Side-chain replacements in a nanobody against a Ruminococcus DUF3781 protein

A cysteine flanked by aspartates marks the site considered here, on a DUF3781 domain-containing protein from Ruminococcus. The binder was a nanobody of 117 residues. All structures were computed, and all effects on binding were judged from those predictions without measurement.

Target sequence: MKDNIELLKHIDELHTTDMGELRIARNTGCAPANAVEFCREIITDCDAVITRRGKNFYALCGGIEITVNASSFTIITAHKHRENIDN

Starting nanobody: EVQLVESGGGLVQPGGSLRLSCAASGGTSRSGFMGWFRQAPGKEREFVAAINPKSGSGAYADSVKGRFTISADNSKNTAYLQMNSLKPEDTAVYYCAKIRGGNWGDWGQGTLVTVSS

A model of the two together, with the target as the first chain:
């Protein structure tokens, strides 16, 4: 799937919910207070592959996948991405 | 830190074309995304276009889609903005920018584009 960097137009709009912060921190090991910044650095890495699928952007870099709602720019989740599949 | 130098601005008639260049130096081999912003007199700076220099993917402000094309030449660490079908409302100082630290952190000095009869 071709890289789609439309998300970069909206870097300043990225945010998450209180539950999103906790989920991202649990899944990635970052501090909950840093969840948005952690995800922003992943999303803006030039090795990141960003795709649009359905209502979300998916950004994959460094073994981490970030899911962002494409209408609200809410970071839904982040998790460690395993080889080829999540296992 | 990266030094960004823009060139290619000037005076052009409506309907004309210009090509802006942004040469990057002083950065490491793993450069971030590159982009163009512009600021018209009395207005806030606005996003114009961005490119992933590794993949070649670009994104554009709605106001320039179909008229402007961003590209990169990695061998020269240079990004280009081809501006076609120029309109008076495209008049602005155009700034090159690069992602650093999760946001647009490196900026050039700007190059003036004037579209007028």
């Amino acid at each position: 799937m071709k890289d789609n960097i439309e998300l970069l137009k909206h870097i300043d709009e990225l945010h998450t919910t209180d539950m999103g912060e906790l989920r991202i921190a649990r899944n990635t090991g970052c501090a909950p207070a840093n969840a948005v910044e952690f995800c922003r650095e992943i999303i803006t890495d030039c090795d990141a592959v960003i795709t649009r699928r359905g209502k979300n952007f998916y950004a994959l870099c460094g073994g981490i996948e970030i899911t962002v709602n494409a209408s609200s720019f809410t970071i839904i989740t982040a998790h460690k991405h395993r080889e080829n599949i999540d296992n | 830190e990266v030094q960004l130098v823009e060139s290619g601005g000037g005076l052009v008639q409506p309907g004309g074309s210009l090509r802006l260049s942004c040469a990057a130096s002083g950065g490491t081999s793993r450069s971030g995304f590159m982009g163009w912003f512009r600021q018209a007199p009395g207005k806030e700076r606005e996003f114009v276009a961005a490119i992933n220099p590794k993949s070649g993917s670009g994104a554009y402000a709605d106001s320039v889609k179909g008229r402007f094309t961003i590209s990169a030449d990695n061998s020269k660490n240079t990004a280009y903005l081809q501006m076609n079908s120029l309109k008076p409302e495209d008049t602005a100082v155009y700034y090159c920018a690069k992602i650093r630290g999760g946001n647009w952190g490196d900026w050039g000095q700007g190059t003036l584009v004037t579209v007028s009869s």

Residues are numbered sequentially along each chain, without an antibody numbering scheme. In the starting model, the nanobody's CDR2 loop lay against target Asp3 and Ile5, its Phe33 rested on target Leu8 and Thr44, and its framework reached target Lys9. Each round made replacements in the nanobody that was best so far, called the incumbent.

Round 1. Serine was put in place of Gly102 in CDR3, which had only grazed target Ile11, Arg40, Glu41 and Thr44. Carrying this replacement, the binder was predicted to interact more strongly, and it became the incumbent. Ser102 hydrogen-bonded to target Glu37 and packed against Arg40 and Glu41, while the backbone of the binder's Gly101 gained a hydrogen bond to target Thr44. A small hydroxyl side chain probably suited this charged helix by supplying a donor with little bulk.

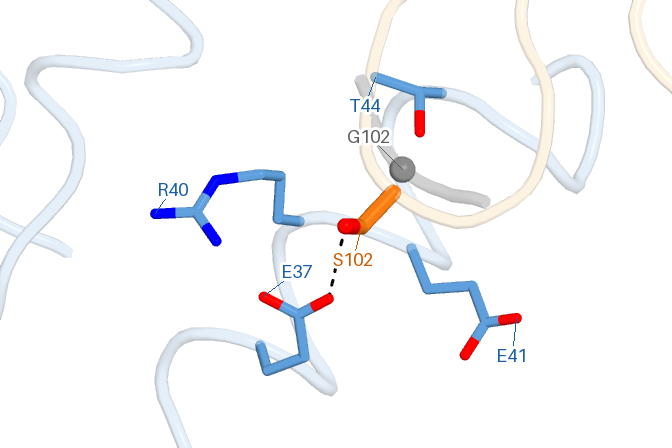
Serine (orange) in place of Gly102 (gray), with target Glu37, Arg40, Glu41 and Thr44 (blue). In every panel, a dashed line is a polar contact in that particular model; some don't hold up in repeat predictions, and the text doesn't count them.

Round 2. Tryptophan took the place of Phe33, serine of Asn103 and tyrosine of Trp104. Phe33, in CDR1, had packed on target Leu8; in CDR3, Asn103 had touched target Ile11 and hydrogen-bonded to Asp12, and Trp104 had brushed Leu8. Predicted affinity declined steeply, and the incumbent stayed. The model could not place the variant reliably, so no single replacement could be blamed.

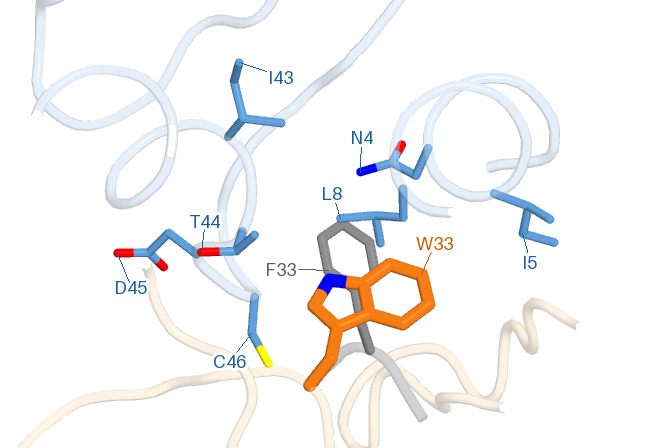
Tryptophan in place of Phe33, with target Ile5, Leu8, Thr44 and Cys46 among the residues drawn.

Round 3. Leucine went in place of Phe33, methionine in place of Gly58 and proline in place of Ser102. Phe33 had rested on target Leu8, Gly58 in CDR2 had skimmed Ile5 and Glu6, and Ser102 had bonded to Glu37. According to the model, the combination likely weakened binding greatly, and it was dropped. No dependable pose emerged. Proline lacks serine's hydroxyl and restricts the backbone, but the other replacements could equally have been responsible.

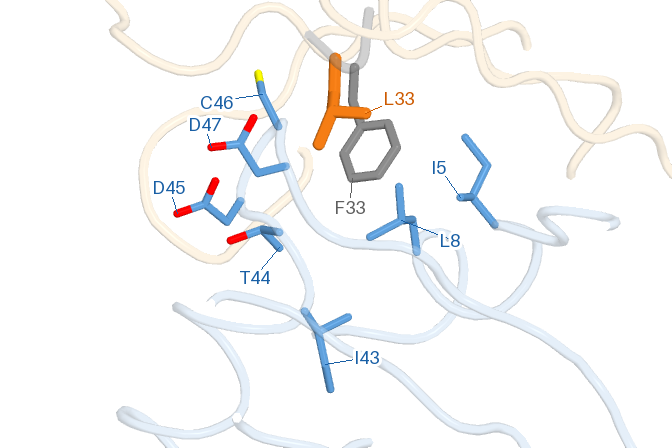
Leucine in place of Phe33, near target Ile5, Leu8 and the stretch from Ile43 to Asp47.

Round 4. Asparagine was put in place of Gly32, tyrosine in place of Phe33 and arginine in place of Asn103. The backbone of Gly32 had bonded to target Asp47, Phe33 had met Leu8, and Asn103 had met Ile11 and Asp12. The resulting interaction was computed to be stronger than the incumbent's, and all three replacements were carried forward. Asn32 hydrogen-bonded to the target backbone at Thr44 and Cys46, and Tyr33 spread across target Ile5, Leu8, Thr44, Asp45 and Cys46. Arg103 formed salt bridges with target Asp12 and Glu37, though it also lay against the like-charged Arg40. Elsewhere, the binder's Arg30 paired with target Asp47 and its Asn52 engaged Cys46, while its Ser31 and Ile99 lost contacts with Thr44 and Asp45, respectively. Closer packing and complementary charge plausibly both helped, but this round could not divide the credit.

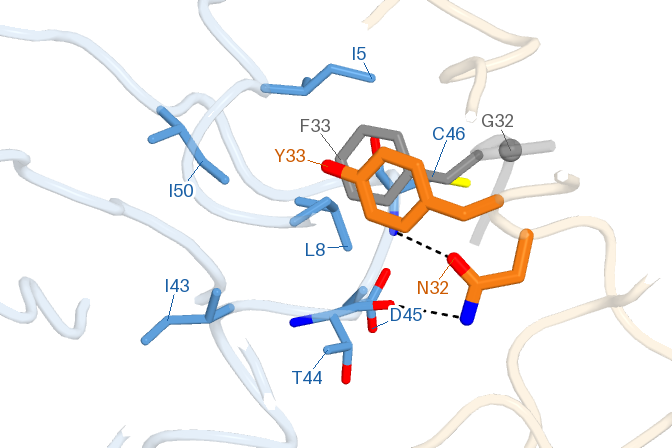
Tyrosine in place of Phe33 and asparagine in place of Gly32, with target Ile5, Leu8, Thr44, Asp45 and Cys46 among the residues drawn.

Round 5. Tyrosine replaced Ala50, leucine replaced Ser57 and glutamine replaced Ser102. In CDR2, Ala50 had scarcely reached target Ile5, whereas Ser57 had packed on Asp3 and Ile5 and bonded to the Asp3 backbone. Ser102 had bonded to target Glu37. Modelled affinity fell far below that of the incumbent, which was retained. The binding position was uncertain. Each replacement enlarged a small side chain, so crowding was a possible cause.

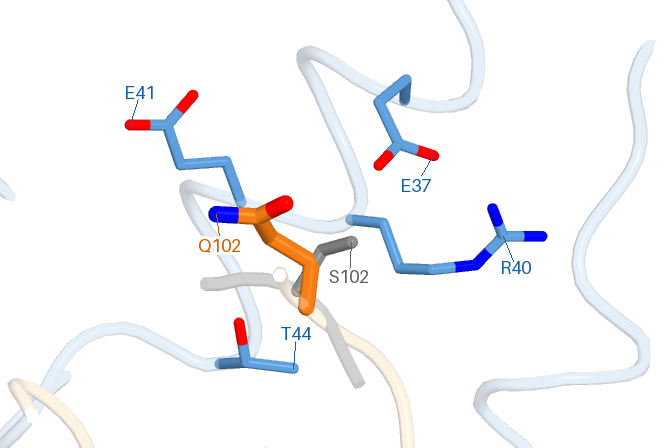
Glutamine in place of Ser102, with target Glu37, Arg40, Glu41 and Thr44.

Round 6. Asparagine went in place of Tyr33, arginine in place of Gly101 and aspartate in place of Ser102. Tyr33 had covered the target patch from Leu8 to Cys46, while the Gly101 backbone had bonded to Thr44 and Ser102 to Glu37. The model indicated much weaker binding, and the variant was set aside. Arg101 made salt bridges with target Glu37 and Glu41; Asp102 paired with Arg40 but sat near the like-charged Glu37. Asn33 bonded to the target's Thr44 backbone yet packed only on Leu8, and the binder's Arg30 and Asn32 lost their bonds to the Cys46 region. The new charge pairs apparently could not offset these costs.

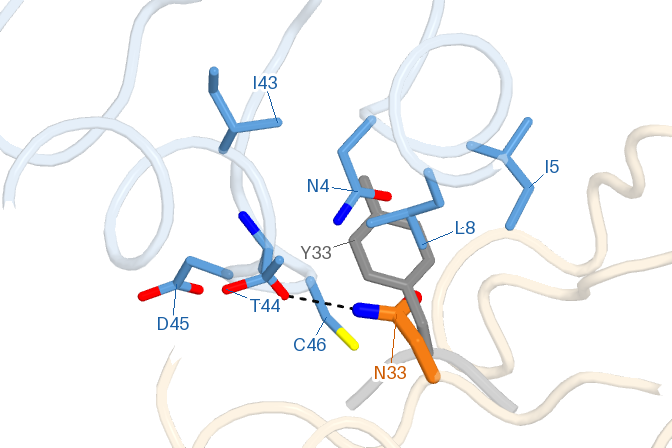
Asparagine in place of Tyr33, with target Ile5, Leu8, Thr44 and Cys46 among the residues drawn.

Round 7. Phenylalanine was put in place of Tyr33, removing only the hydroxyl from a residue that had packed on target Ile5, Leu8, Thr44, Asp45 and Cys46. The predicted interaction was far weaker, so tyrosine stayed. Phe33 kept that packing except at Asp45, while the binder's Asn52 and Lys54 ceased to pack on target Cys46, and its Ala59 on Lys9. The hydroxyl thus mattered in this setting, perhaps by seating the ring against the polar loop. No hydrogen bond had been assigned to it, however, and the contacts only partly explained so large a loss.

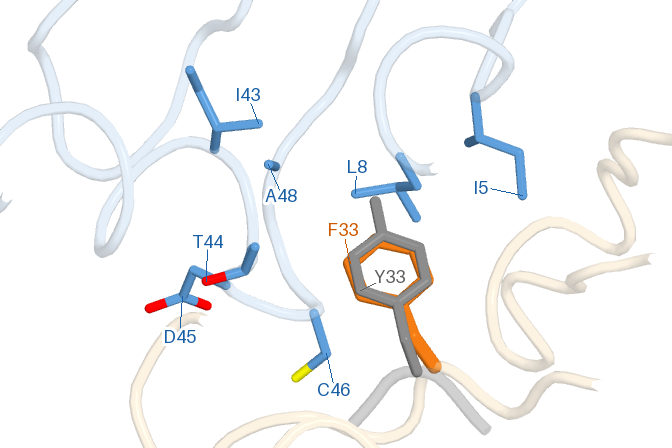
Phenylalanine in place of Tyr33, with target Ile5, Leu8, Ala48 and the stretch from Ile43 to Cys46.

Round 8. Valine took the place of Trp104, which had made only glancing contact with target Leu8 and Ile11. Computed affinity dropped sharply, and the incumbent stood. The model found no convincing pose. Such light contacts did not account for the result; the large ring may have supported the shape of CDR3.

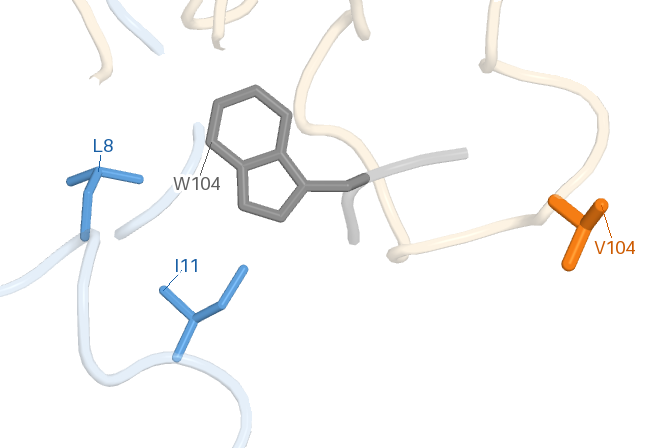
Valine in place of Trp104, laid onto the earlier design's pose, with target Leu8 and Ile11.

Round 9. Asparagine went in place of Arg103, which had formed salt bridges with target Asp12 and Glu37 and lain against Arg40. By the model's account, this likely diminished binding severely, and arginine was kept. Asn103 retained just a hydrogen bond to target Asp12, and the binder's Asn32 lost its hold on Thr44 and Cys46. A long, positive side chain that spanned these acidic residues seemed well worth the nearness of Arg40.

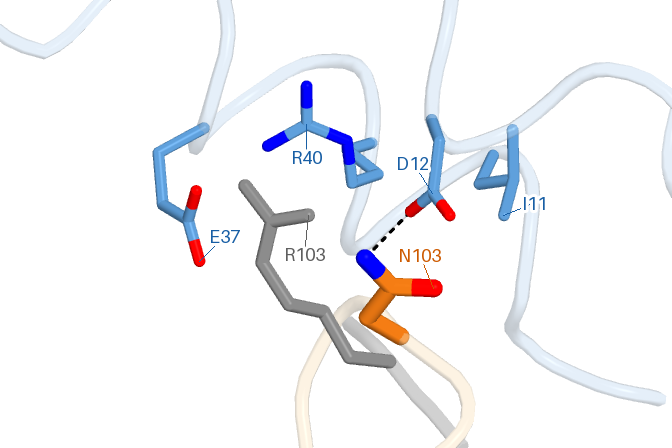
Asparagine in place of Arg103, with target Ile11, Asp12, Glu37 and Arg40.

Round 10. Isoleucine was put in place of Ala50, a residue at the very edge of contact with target Ile5. The binder was predicted to interact far more weakly, and the incumbent remained. No trustworthy pose was obtained. Although isoleucine matched the nonpolar neighbor chemically, there may have been no room for it, a reading also consistent with the tyrosine in round 5.

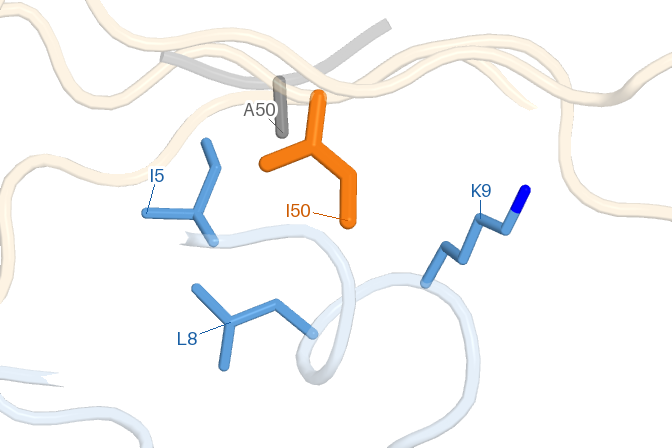
Isoleucine in place of Ala50, with target Ile5, Leu8 and Lys9.

Round 11. Leucine replaced Ser55 in CDR2, which had packed against target Asp3 and hydrogen-bonded to it. Expected affinity showed a large decline, and the replacement was discarded. The model could not settle on a placement. Leucine offers a carboxylate no hydrogen bond and can shield it from water, which may explain the loss.

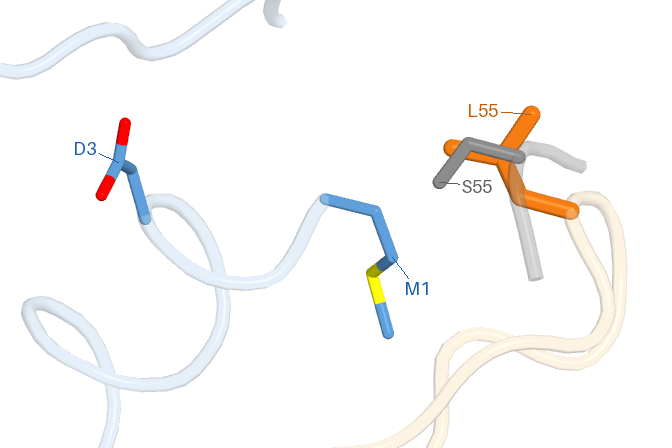
Leucine in place of Ser55, with target Met1 and Asp3.

Round 12. Aspartate went in place of Asn32, proline in place of Tyr33 and serine in place of Arg103. The first two residues had held the target around Thr44 and Cys46, and the third had paired with Asp12 and Glu37. The model pointed to greatly reduced binding, leaving the incumbent unchanged. Asp32 and Ser103 hardly reached the target, and Pro33 packed only on Leu8. The binder's Arg30 lost its salt bridges to target Asp45 and Asp47, and its Asn52 released Asp3. New hydrogen bonds, from the binder's Ser102 to target Arg40 and its Trp104 to Leu8, evidently fell short of compensating.

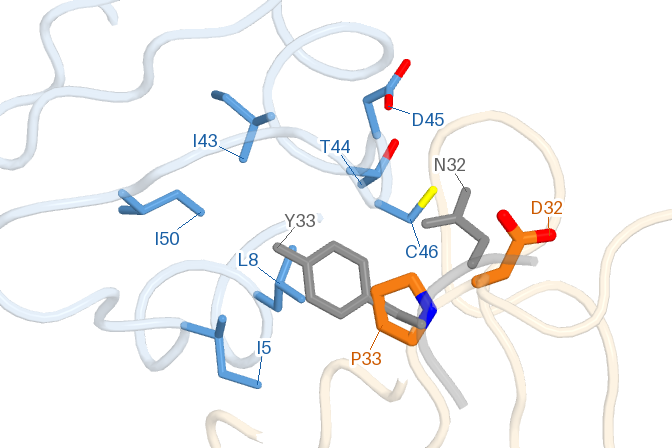
Proline in place of Tyr33 and aspartate in place of Asn32, with target Ile5, Leu8, Thr44, Asp45 and Cys46 among the residues drawn.

Round 13. Arginine was put in place of Asn32, which had packed on target Cys46 and bonded to the backbone there and at Thr44. The computed interaction was weaker than the incumbent's, and asparagine stayed. Arg32 merely grazed Cys46 and made no salt bridge with the flanking aspartates. The binder's Tyr33, Asn52 and Lys54 also lost contacts with target Asp45, Asp3 and Cys46, respectively. Since aspartate had likewise missed the backbone bonds in round 12, a short, neutral amide probably fitted better than either charge.

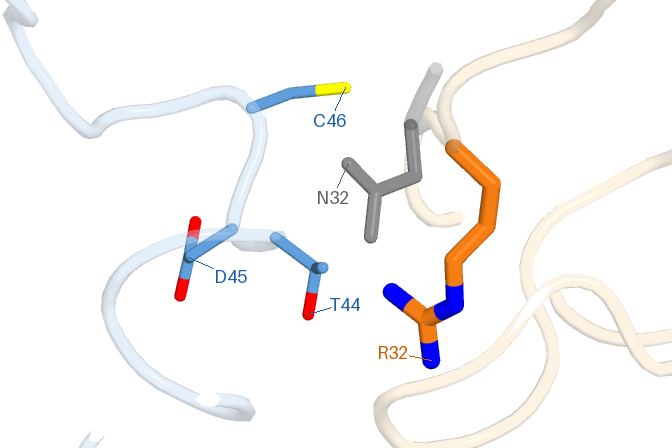
Arginine in place of Asn32, with target Thr44, Asp45 and Cys46.

Round 14. Valine replaced Asn32, histidine replaced Ser55 and tyrosine replaced Ser57. Asn32 had bonded to the target backbone at Thr44 and Cys46, and both serines had bonded to Asp3. Predicted affinity fell markedly, and the variant was not pursued. Its pose was unresolved. Losing the amide and crowding target Asp3 with rings were both plausible causes, but they could not be separated.

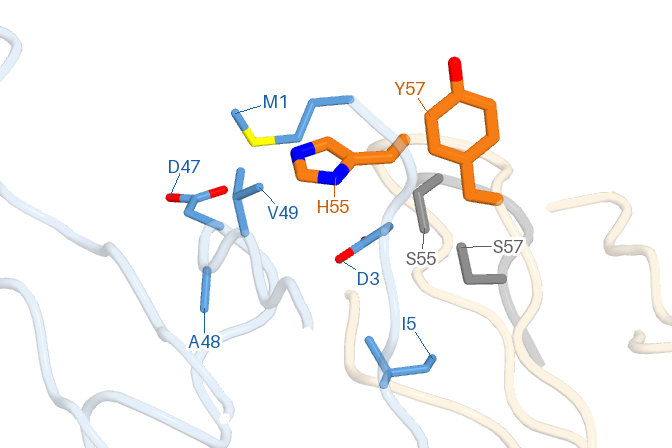
Tyrosine in place of Ser57 and histidine in place of Ser55, with target Met1, Asp3, Ile5 and the stretch from Asp47 to Val49.

Round 15. Arginine went in place of Tyr33, aspartate in place of Gly101 and tyrosine in place of Ser102. Tyr33 had covered target Ile5, Leu8 and Thr44 to Cys46, while Gly101 and Ser102 had bonded to Thr44 and Glu37. The model suggested far poorer binding, and the incumbent held. No reliable complex was produced. A positive charge on a partly nonpolar patch, an acid near the target's glutamates or added bulk could each have contributed.

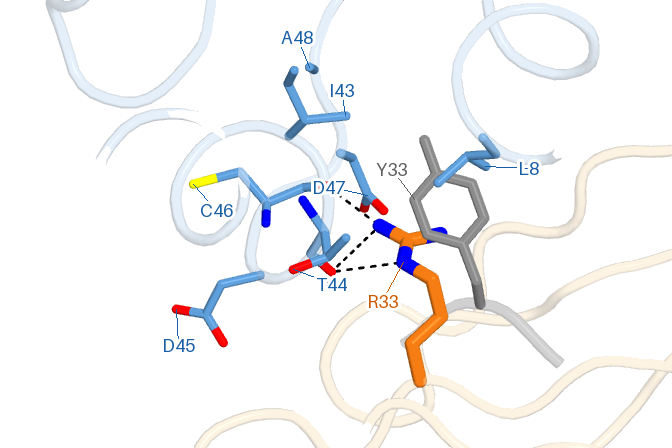
Arginine in place of Tyr33, with target Leu8 and the stretch from Ile43 to Ala48.

Round 16. Glycine took the place of Ser57, which had packed on target Asp3 and Ile5 and bonded to the Asp3 backbone. The modelled interaction was much weaker, so serine was retained. Gly57 only skimmed those residues, and the binder's Asn32 lost its contacts with target Thr44 and Cys46. Removing the hydroxyl and adding flexibility may have loosened the fit beyond CDR2 itself.

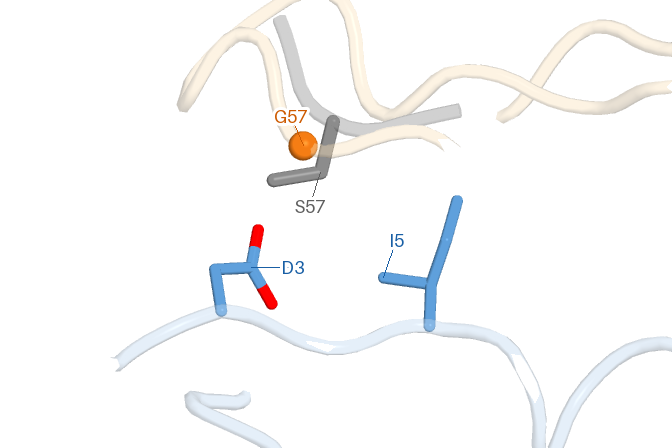
Glycine in place of Ser57, with target Asp3 and Ile5.

The best design overall was that of round 4, which differed from the start by Asn32, Tyr33, Ser102 and Arg103. Its interface was modelled with confidence, and it was predicted to bind far better than the starting nanobody.

Final nanobody: EVQLVESGGGLVQPGGSLRLSCAASGGTSRSNYMGWFRQAPGKEREFVAAINPKSGSGAYADSVKGRFTISADNSKNTAYLQMNSLKPEDTAVYYCAKIRGSRWGDWGQGTLVTVSS

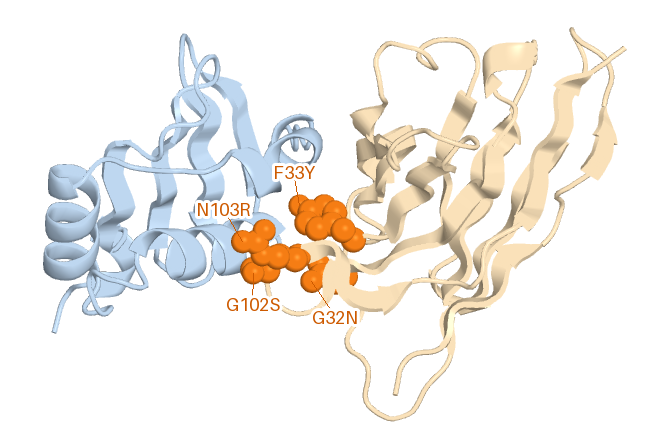
The whole final complex, with the target in pale blue, the binder in pale orange and the side chains that differ from the start as orange spheres.

Against this target, the predictions favored a tyrosine at binder position 33, lying across target Ile5, Leu8 and Thr44 to Cys46, with a short amide at 32 to bond to the target backbone. Along the charged helices they favored a small hydroxyl at binder position 102 for target Glu37, and an arginine at 103 spanning Asp12 and Glu37. Target Asp3 was best served by the binder's serines at 55 and 57. The binder's Arg30 and Lys54 complemented the aspartates flanking target Cys46, although neither was varied. The predictions argued against added bulk at binder position 50, a nonpolar residue at 55, glycine at 57, charge at 32 and loss of the tyrosine hydroxyl at 33. They also favored keeping the binder's Trp104, which mattered far more than its slight contact with the target suggested.